Interviewer: The target is a TOBE domain-containing protein from Candidatus Competibacteraceae, possibly just one domain of it: MRISTRNQFKGQATVLRIGPVNADVSVDIGGGDQIDALVTTKSLESLGIRDGVEVYALVKASSVMIMSGSAPLKLSARNQLRGSVIHCKKGVINGEVTIQLPGGGTVTAIVTNESFDGLELKEGVEAIAVFKSTSVMLGVES

The starting design is a 71-residue minibinder: GIALAFAAAFLEQLVDQDSADEQDRLLNEFRRFYRGFSEREREETRALFRERLRAAGYSDATIDYAISLLD

Predicted starting complex, target first:
């Protein structure tokens, strides 16, 4: 384990836009899914990220929200990944939820026990993992 | 006091956990200290739990459950 982040996705980057301060990057994680990241233009340059470069998209489990797949809201968050719950467990104050994506990867979220109960989360339920592009960190090998 | 310092450190770690199993492990470790606290220290610890977890946005039901696990 090189980094403690619960969510690590490998894929090819596409640079969607380069602004004076920030850049938008899309990471193809397979199965028809993409992860959008908003990073500084300087970090894009220092990491050498350009179209076709293989990157890791890293997201903390505590930065992932869970939305019901049956009664979704329309949200401004750029990342909304639909899948099926394959593991869930309530903890002391927070519940842990893991969703399997169409491409075979998983997303783990930490939500309050109240949210866990209110969303009626259990194995087999469809759910949407929701997180902001500003919550995504990009990394490269070497 | 020292008891409150342990409780504050535990709460900071607990809020940062991204695993249900790790939350259980941390609680089990803290409970051993808590059971050695005086009644006054236990009351202060429970009050700190309510203060810190409420400020962090947890419901009263979640806070009460967490406190119930200290016994």
């Amino acid at each position: 384990m090189r980094i403690s982040t619960r969510n690590q996705f490998k894929g090819q980057a596409t640079v969607l836009r380069i602004g004076p301060v920030n850049a938008d990057v899309s990471v193809d994680i397979g199965g028809g899914d993409q992860i959008d990241a908003l990073v500084t233009t300087k970090s894009l340059e220092s990491l050498g990220i350009r179209d076709g470069v293989e990157v890791y998209a890293l997201v903390k489990a505590s930065s992932v929200m869970i939305m019901s797949g049956s009664a979704p809201l329309k949200l401004s968050a750029r990342n909304q990944l639909r899948g099926s719950v394959i593991h869930c467990k309530k903890g002391v104050i927070n519940g842990e939820v893991t969703i399997q994506l169409p491409g075979g990867g998983t997303v783990t979220a930490i939500v309050t026990n109240e949210s866990f109960d209110g969303l009626e989360l259990k194995e087999g339920v469809e759910a949407i993992a929701v997180f902001k592009s500003t919550s995504v960190m990009l990394g490269v090998e070497s | 006091g020292i008891a409150l310092a342990f409780a504050a450190a535990f709460l900071e770690q607990l809020v940062d956990q991204d695993s249900a199993d790790e939350q259980d492990r941390l609680l089990n470790e803290f409970r051993r200290f808590y059971r050695g606290f005086s009644e006054r220290e236990r009351e202060e610890t429970r009050a700190l739990f309510r203060e810190r977890l409420r400020a962090a946005g947890y419901s009263d039901a979640t806070i009460d459950y967490a406190i119930s696990l200290l016994d």

Where do they meet?

Designer: Mainly around the target loop from Gly91 to Asn94. Binder Leu14, Leu27 and Leu69 surround target Val92, while binder Leu14, Leu53, Tyr58 and Thr62 cover target Ile93. Binder Gln23 hydrogen-bonds to the loop's backbone, and the target's Arg6, Lys89, Glu96 and Glu114 form a charged rim. These interfaces are modelled, and every effect on binding is computed from them rather than measured.

Interviewer: What does the binder mutant Ala20→Ile + Asp24→Val + Leu53→Ile do?

Designer: Predicted binding is reduced. On helix 2, Ile20 touches more of the target, but its backbone hydrogen bond to target Glu96 goes, and Val24 cannot keep the salt bridge to target Lys89. Binder Asp18 also loses its contacts, while Ile53 still meets target Ile93. Extra nonpolar surface seems a poor trade for those polar interactions.

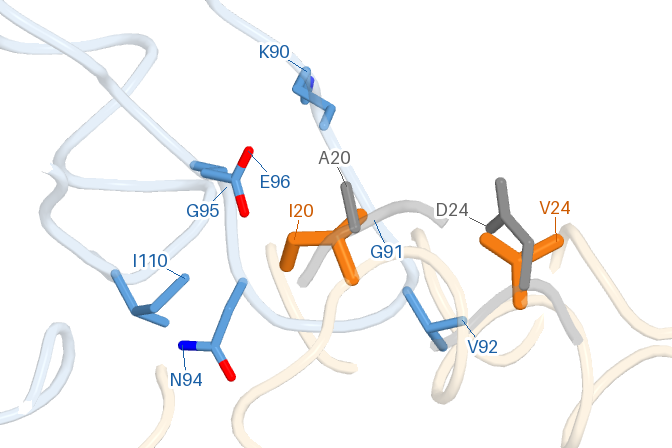
Ala20→Ile + Asp24→Val near target Gly91, Val92 and Glu96, with old side chains gray, new ones orange and target residues blue. These views use one predicted model apiece and draw its polar contacts as dashes; the discussion ignores those that don't recur across predictions.

Interviewer: And Leu27→Ile + Tyr65→Arg?

Designer: The pair is computed to be unfavorable, so the starting design stays. Ile27 rests against target Val92 as leucine does. On helix 4, Arg65 replaces tyrosine's glancing contacts with a hydrogen bond to the backbone of target Gly91. The contacts don't explain the decline.

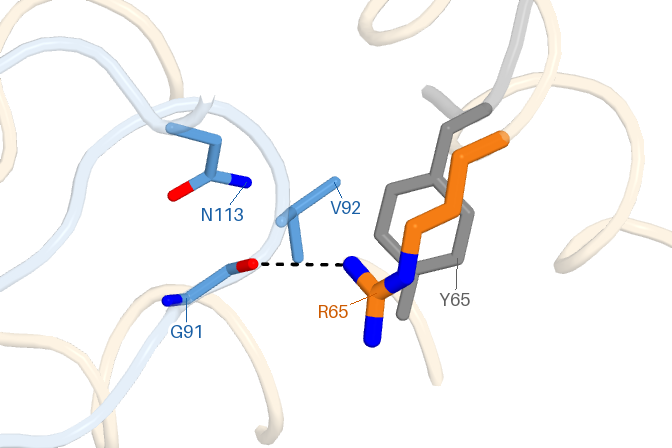
Tyr65→Arg beside target Gly91, Val92 and Asn113.

Interviewer: What about Asp16→Ala + Gln17→Thr + Asp24→Asn?

Designer: This is predicted to boost binding and becomes the best design so far. Asn24 trades the salt bridge with target Lys89 for a hydrogen bond to the backbone of target Lys90, while binder Asp21 still pairs with Lys89. Ala16 and Thr17 make no lasting contact, but neighboring Asp18 switches from a backbone hydrogen bond to a salt bridge with target Arg6. Binder Tyr58 loses its hydrogen bond to target Asn94. Thinning a cluster of acids may let the remaining ones pair better, though no replacement is isolated.

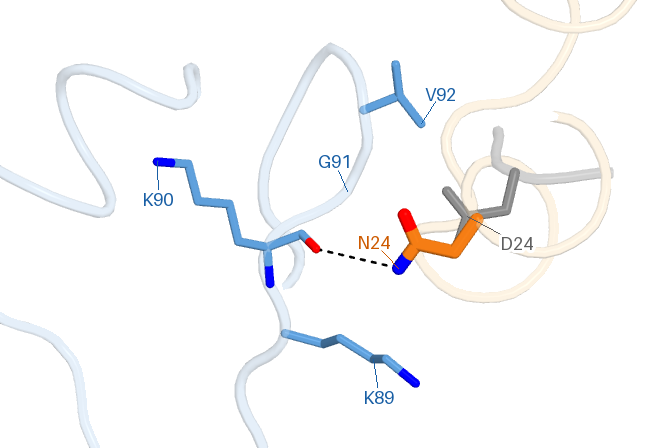
Asp24→Asn with target Lys89, Lys90, Gly91 and Val92.

Interviewer: From there, how does Val15→Thr + Asn28→Glu fare?

Designer: Predicted binding is improved, and both replacements are kept. Thr15 on helix 1 only grazes target Ile93, like the valine, and position 28 stays off the target. Binder Asp18 gains a backbone hydrogen bond to target Asn94, so the benefit may be indirect.

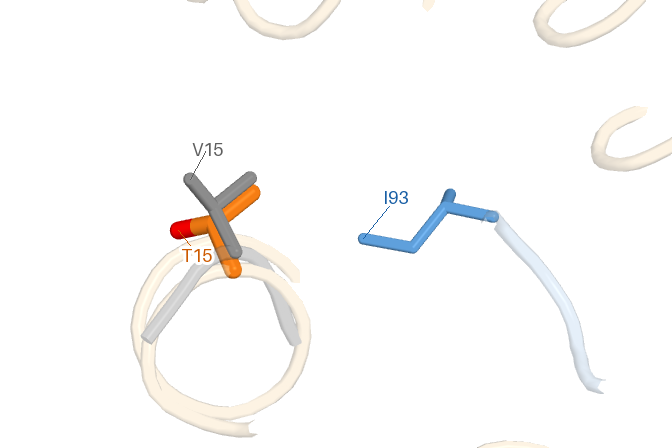
Val15→Thr near target Ile93.

Interviewer: What happens with Leu14→Phe + Asn24→Glu + Tyr65→Arg?

Designer: It is predicted to diminish binding greatly, and no reliable bound arrangement emerges. In the best design so far, Leu14 covers target Val92 and Ile93, while binder Asn24 and Tyr65 both engage target Lys90. A bulky ring and longer charged side chains may not fit there, but their effects cannot be separated.

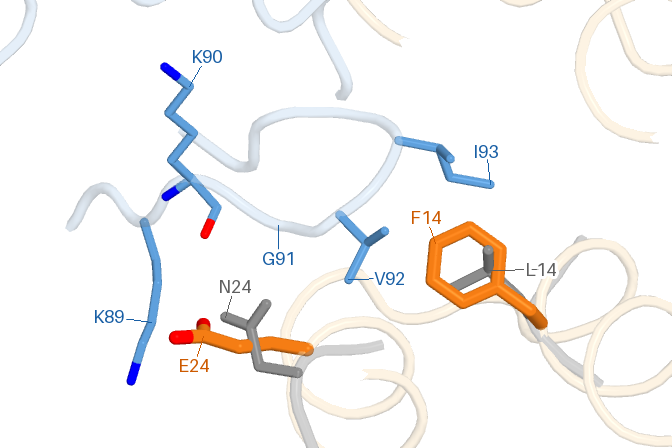
Asn24→Glu + Leu14→Phe, overlaid on the earlier design's pose, beside target Lys89 through Ile93.

Interviewer: And Phe30→Tyr + Phe37→Tyr + Thr62→Asp?

Designer: That mutant is computed to be favorable, and all three replacements carry forward. Neither aromatic position holds a target contact, before or after. Thr62 touches target Ile93 and hydrogen-bonds to target Glu114; Asp62 bonds to that glutamate's backbone, despite the nearby like charge. Further along helix 4, Tyr65 gains contact with target Asn113, and binder Ala66 with target Val92. The helix may be seated better, though the tyrosines could also contribute.

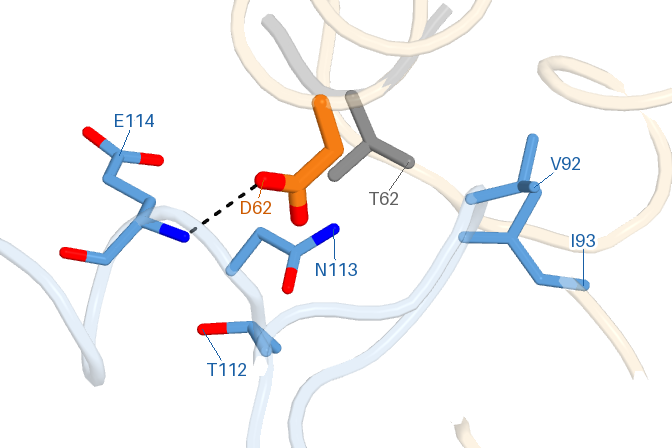
Thr62→Asp among target Ile93, Thr112, Asn113 and Glu114.

Interviewer: What does Ala56→Leu + Ala61→Lys do?

Designer: Predicted binding is essentially unchanged, so neither is kept. Position 56 on helix 3 remains away from the target. Lys61 lies against target Glu114, which alanine hardly reaches, but forms no salt bridge despite the opposite charges.

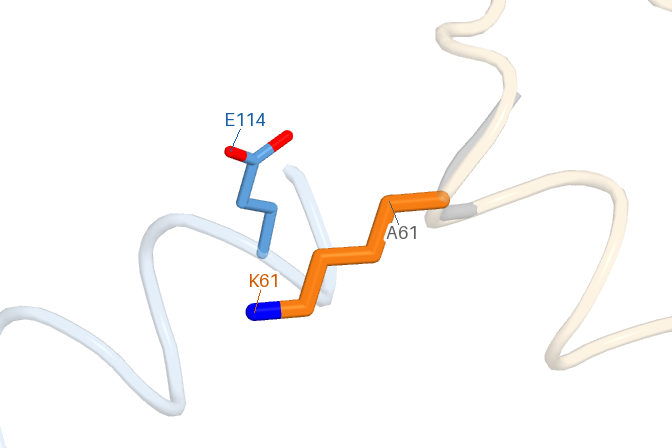
Ala61→Lys beside target Glu114.

Interviewer: How about Ala20→Gln + Gln23→Arg + Asp62→Asn?

Designer: Predicted binding is sharply reduced, and the binder cannot be placed with confidence. Ala20 normally sits against target Lys89, where glutamine may be too large. Binder Gln23 bonds to the backbone of target Val92 and Ile93 and to target Asn94. Its amide both donates and accepts hydrogen bonds, whereas arginine's side chain only donates. The part played by binder Asn62 is unclear.

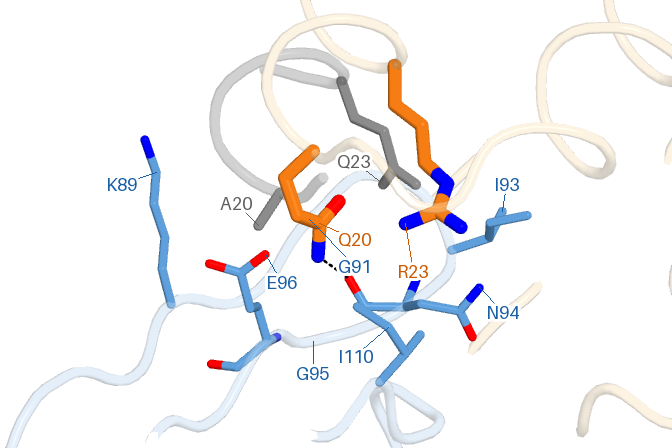
Ala20→Gln + Gln23→Arg near target Lys89, Ile93, Asn94 and Glu96.

Interviewer: What comes of Phe10→Tyr + Thr15→Val + Thr17→Gln?

Designer: It is computed to be strongly unfavorable. Tyr10 newly brushes target Val92, while the restored starting residues at binder positions 15 and 17 lose faint contacts with target Ile93 and Asn94. Binder Asp18 gives up its salt bridge to target Arg6 for a backbone hydrogen bond, and loses its bond to target Asn94. Residues that hardly touch the target may thus matter by positioning the binder's loop.

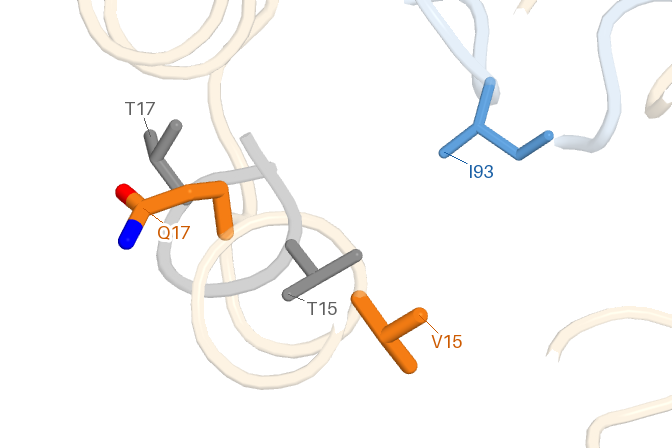
Thr15→Val + Thr17→Gln near target Ile93.

Interviewer: And Ala61→Trp + Tyr65→Ser + Ala66→Ile?

Designer: These helix 4 replacements are predicted to diminish binding markedly. Trp61 finds no stable partner, and Ser65 loses tyrosine's contacts with target Lys90 and Asn113. Binder Ile66 reaches target Ile93 as well as Val92, but binder Leu53 loses hold of Ile93, which suggests crowding.

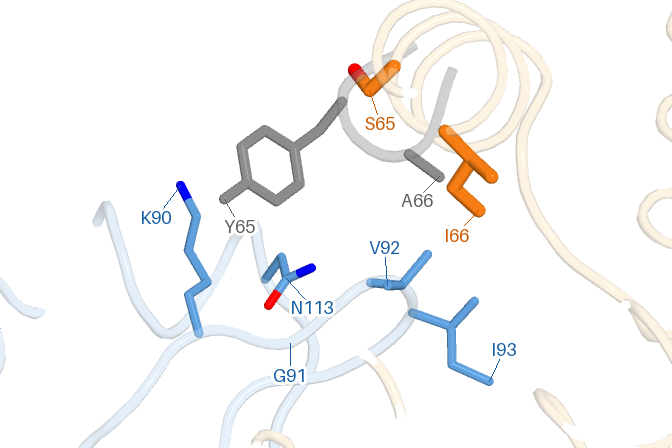
Ala66→Ile + Tyr65→Ser with target Lys90, Val92, Ile93 and Asn113.

Interviewer: What about Gln23→Glu + Asn24→Asp + Leu27→Phe?

Designer: Predicted binding is greatly reduced, with no dependable complex to inspect. Two helix 2 amides that bond to target backbone become acids, and a ring replaces the leucine against target Val92. The starting design accommodates Asp24, so the other replacements, or the adjacent negative charges together, are likelier causes.

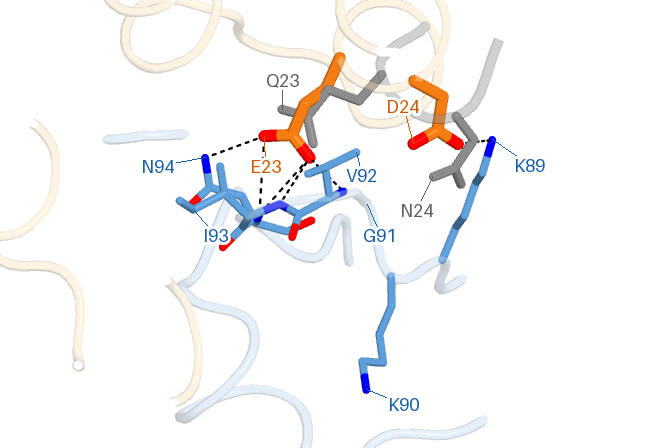
Gln23→Glu + Asn24→Asp along target Lys89 through Asn94.

Interviewer: How does Ser19→Lys + Asp21→Glu + Ala66→Met do?

Designer: The combination is computed to be very unfavorable. Lys19 lies against target Arg6, a like charge that serine only skims. Binder Glu21 keeps its charge yet loses the salt bridge to target Lys89, so length appears to matter. Binder Met66 extends to target Ile93, and binder Leu53 again loses that contact, just as with isoleucine at 66.

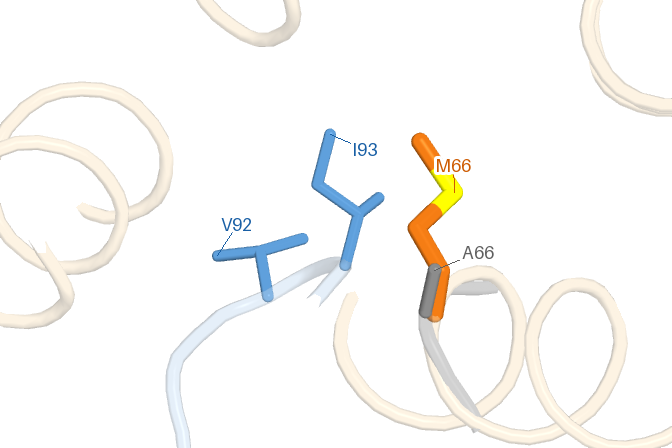
Ala66→Met beside target Val92 and Ile93.

Interviewer: And Leu14→Tyr + Tyr58→Leu + Ala61→Pro?

Designer: This is predicted to diminish binding severely, leaving no trustworthy placement. Both Leu14 and Tyr58 ordinarily help enclose target Ile93, so reshaping them may spoil that pocket. Proline could also disturb the beginning of binder helix 4.

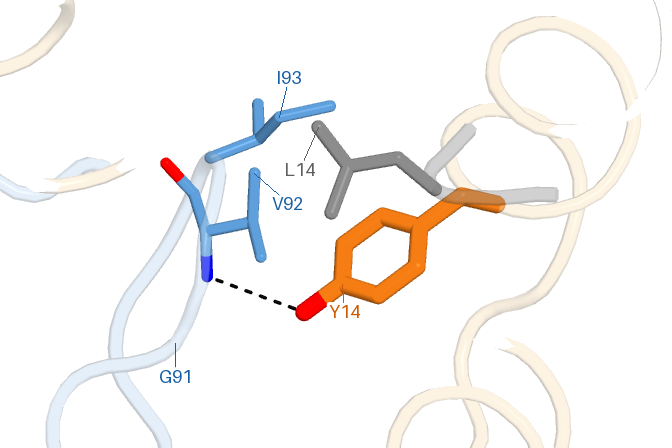
Leu14→Tyr near target Gly91, Val92 and Ile93.

Interviewer: What does Ser19→Thr + Gln23→Glu + Ala61→Ser give?

Designer: Predicted binding is much reduced. Thr19 and Ser61 remain marginal contacts, and Glu23 still hydrogen-bonds to the target loop, so the replaced residues' contacts explain little. Burying a charge against that loop may be costly. Binder Asp18 also loses its salt bridge to target Arg6 and its contacts with target Asn94 and Ile110, while binder Tyr58 regains its bond to Asn94.

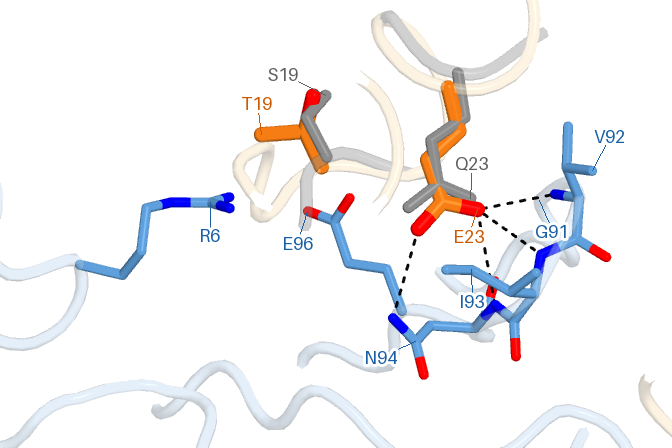
Gln23→Glu + Ser19→Thr with target Arg6, Val92, Ile93, Asn94 and Glu96.

Interviewer: How about Thr15→Trp + Gln23→Met + Tyr58→Trp?

Designer: It is computed to be highly unfavorable, and the binder's position becomes uncertain. Methionine is about glutamine's size but cannot reproduce its hydrogen bonds to the target loop. The tryptophans may also be too bulky around target Ile93.

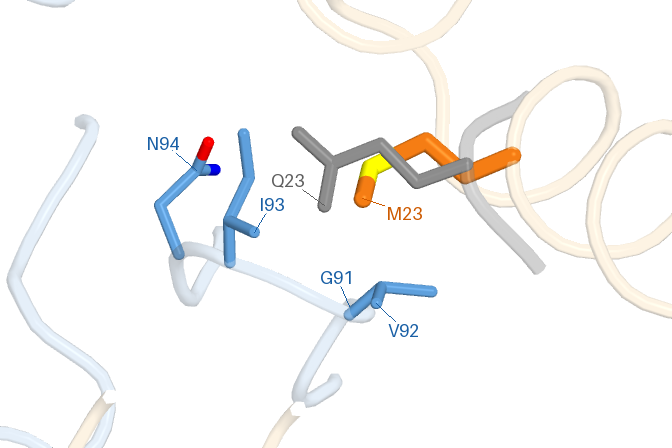
Gln23→Met, overlaid on the earlier design's pose, beside target Gly91 through Asn94.

Interviewer: And Ala20→Asn + Tyr58→Gln + Ala66→Ile?

Designer: Predicted binding is steeply reduced, and no convincing complex forms. Two closely fitting alanines grow, and the ring against target Ile93 disappears. An earlier mutant with binder Ile66 still docks, so that replacement alone probably doesn't account for the missing complex.

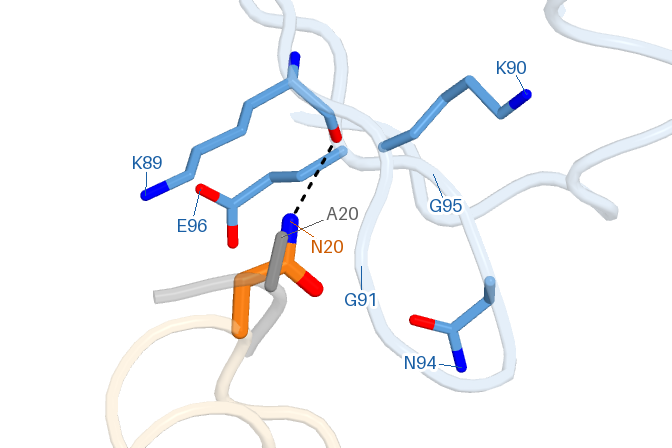
Ala20→Asn near target Lys89, Asn94, Gly95 and Glu96.

Interviewer: Which design is best overall?

Designer: The one carrying Val15→Thr + Asp16→Ala + Gln17→Thr + Asp24→Asn + Asn28→Glu + Phe30→Tyr + Phe37→Tyr + Thr62→Asp. Its predicted binding is greatly improved over the start, and its interface is modelled with confidence. Its sequence is: GIALAFAAAFLEQLTATDSADEQNRLLEEYRRFYRGYSEREREETRALFRERLRAAGYSDADIDYAISLLD

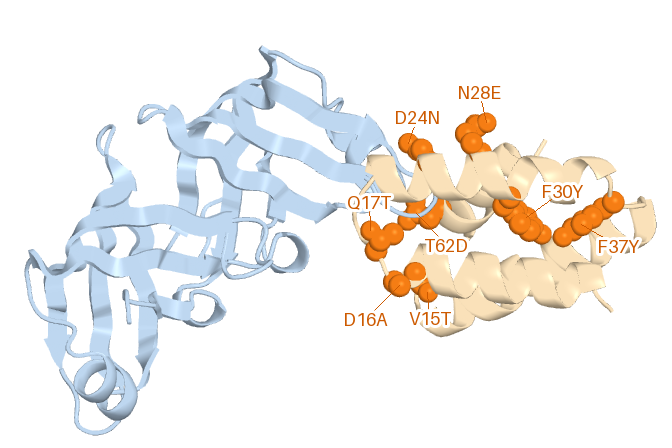
The whole final complex, with the target pale blue, the binder pale orange and side chains that differ from the start as orange spheres.

Interviewer: So what does this target want from a binder?

Designer: The predictions favor a snug hydrophobic pocket for target Val92 and Ile93, built from binder Leu14, Leu27, Leu53, Tyr58, Leu69 and a small Ala66. Beside it, they favor neutral amides at binder positions 23 and 24, hydrogen-bonding to the target backbone.

At the rim, the preferred binder has aspartates at 18 and 21 for target Arg6 and Lys89, with threonines at 15 and 17 perhaps supporting its loop. Its small Ala20 offers a backbone bond to target Glu96, its Ser59 and Asp62 bond to target Glu114, and its Tyr65 lies against target Lys90 and Asn113.

The predictions disfavor mutants with larger side chains at binder positions 20 or 66, rings at 14 or 27, a longer acid at 21, or substitutes for Gln23, Tyr58 or Tyr65. Because every mutant combines replacements, each of these preferences is an inference.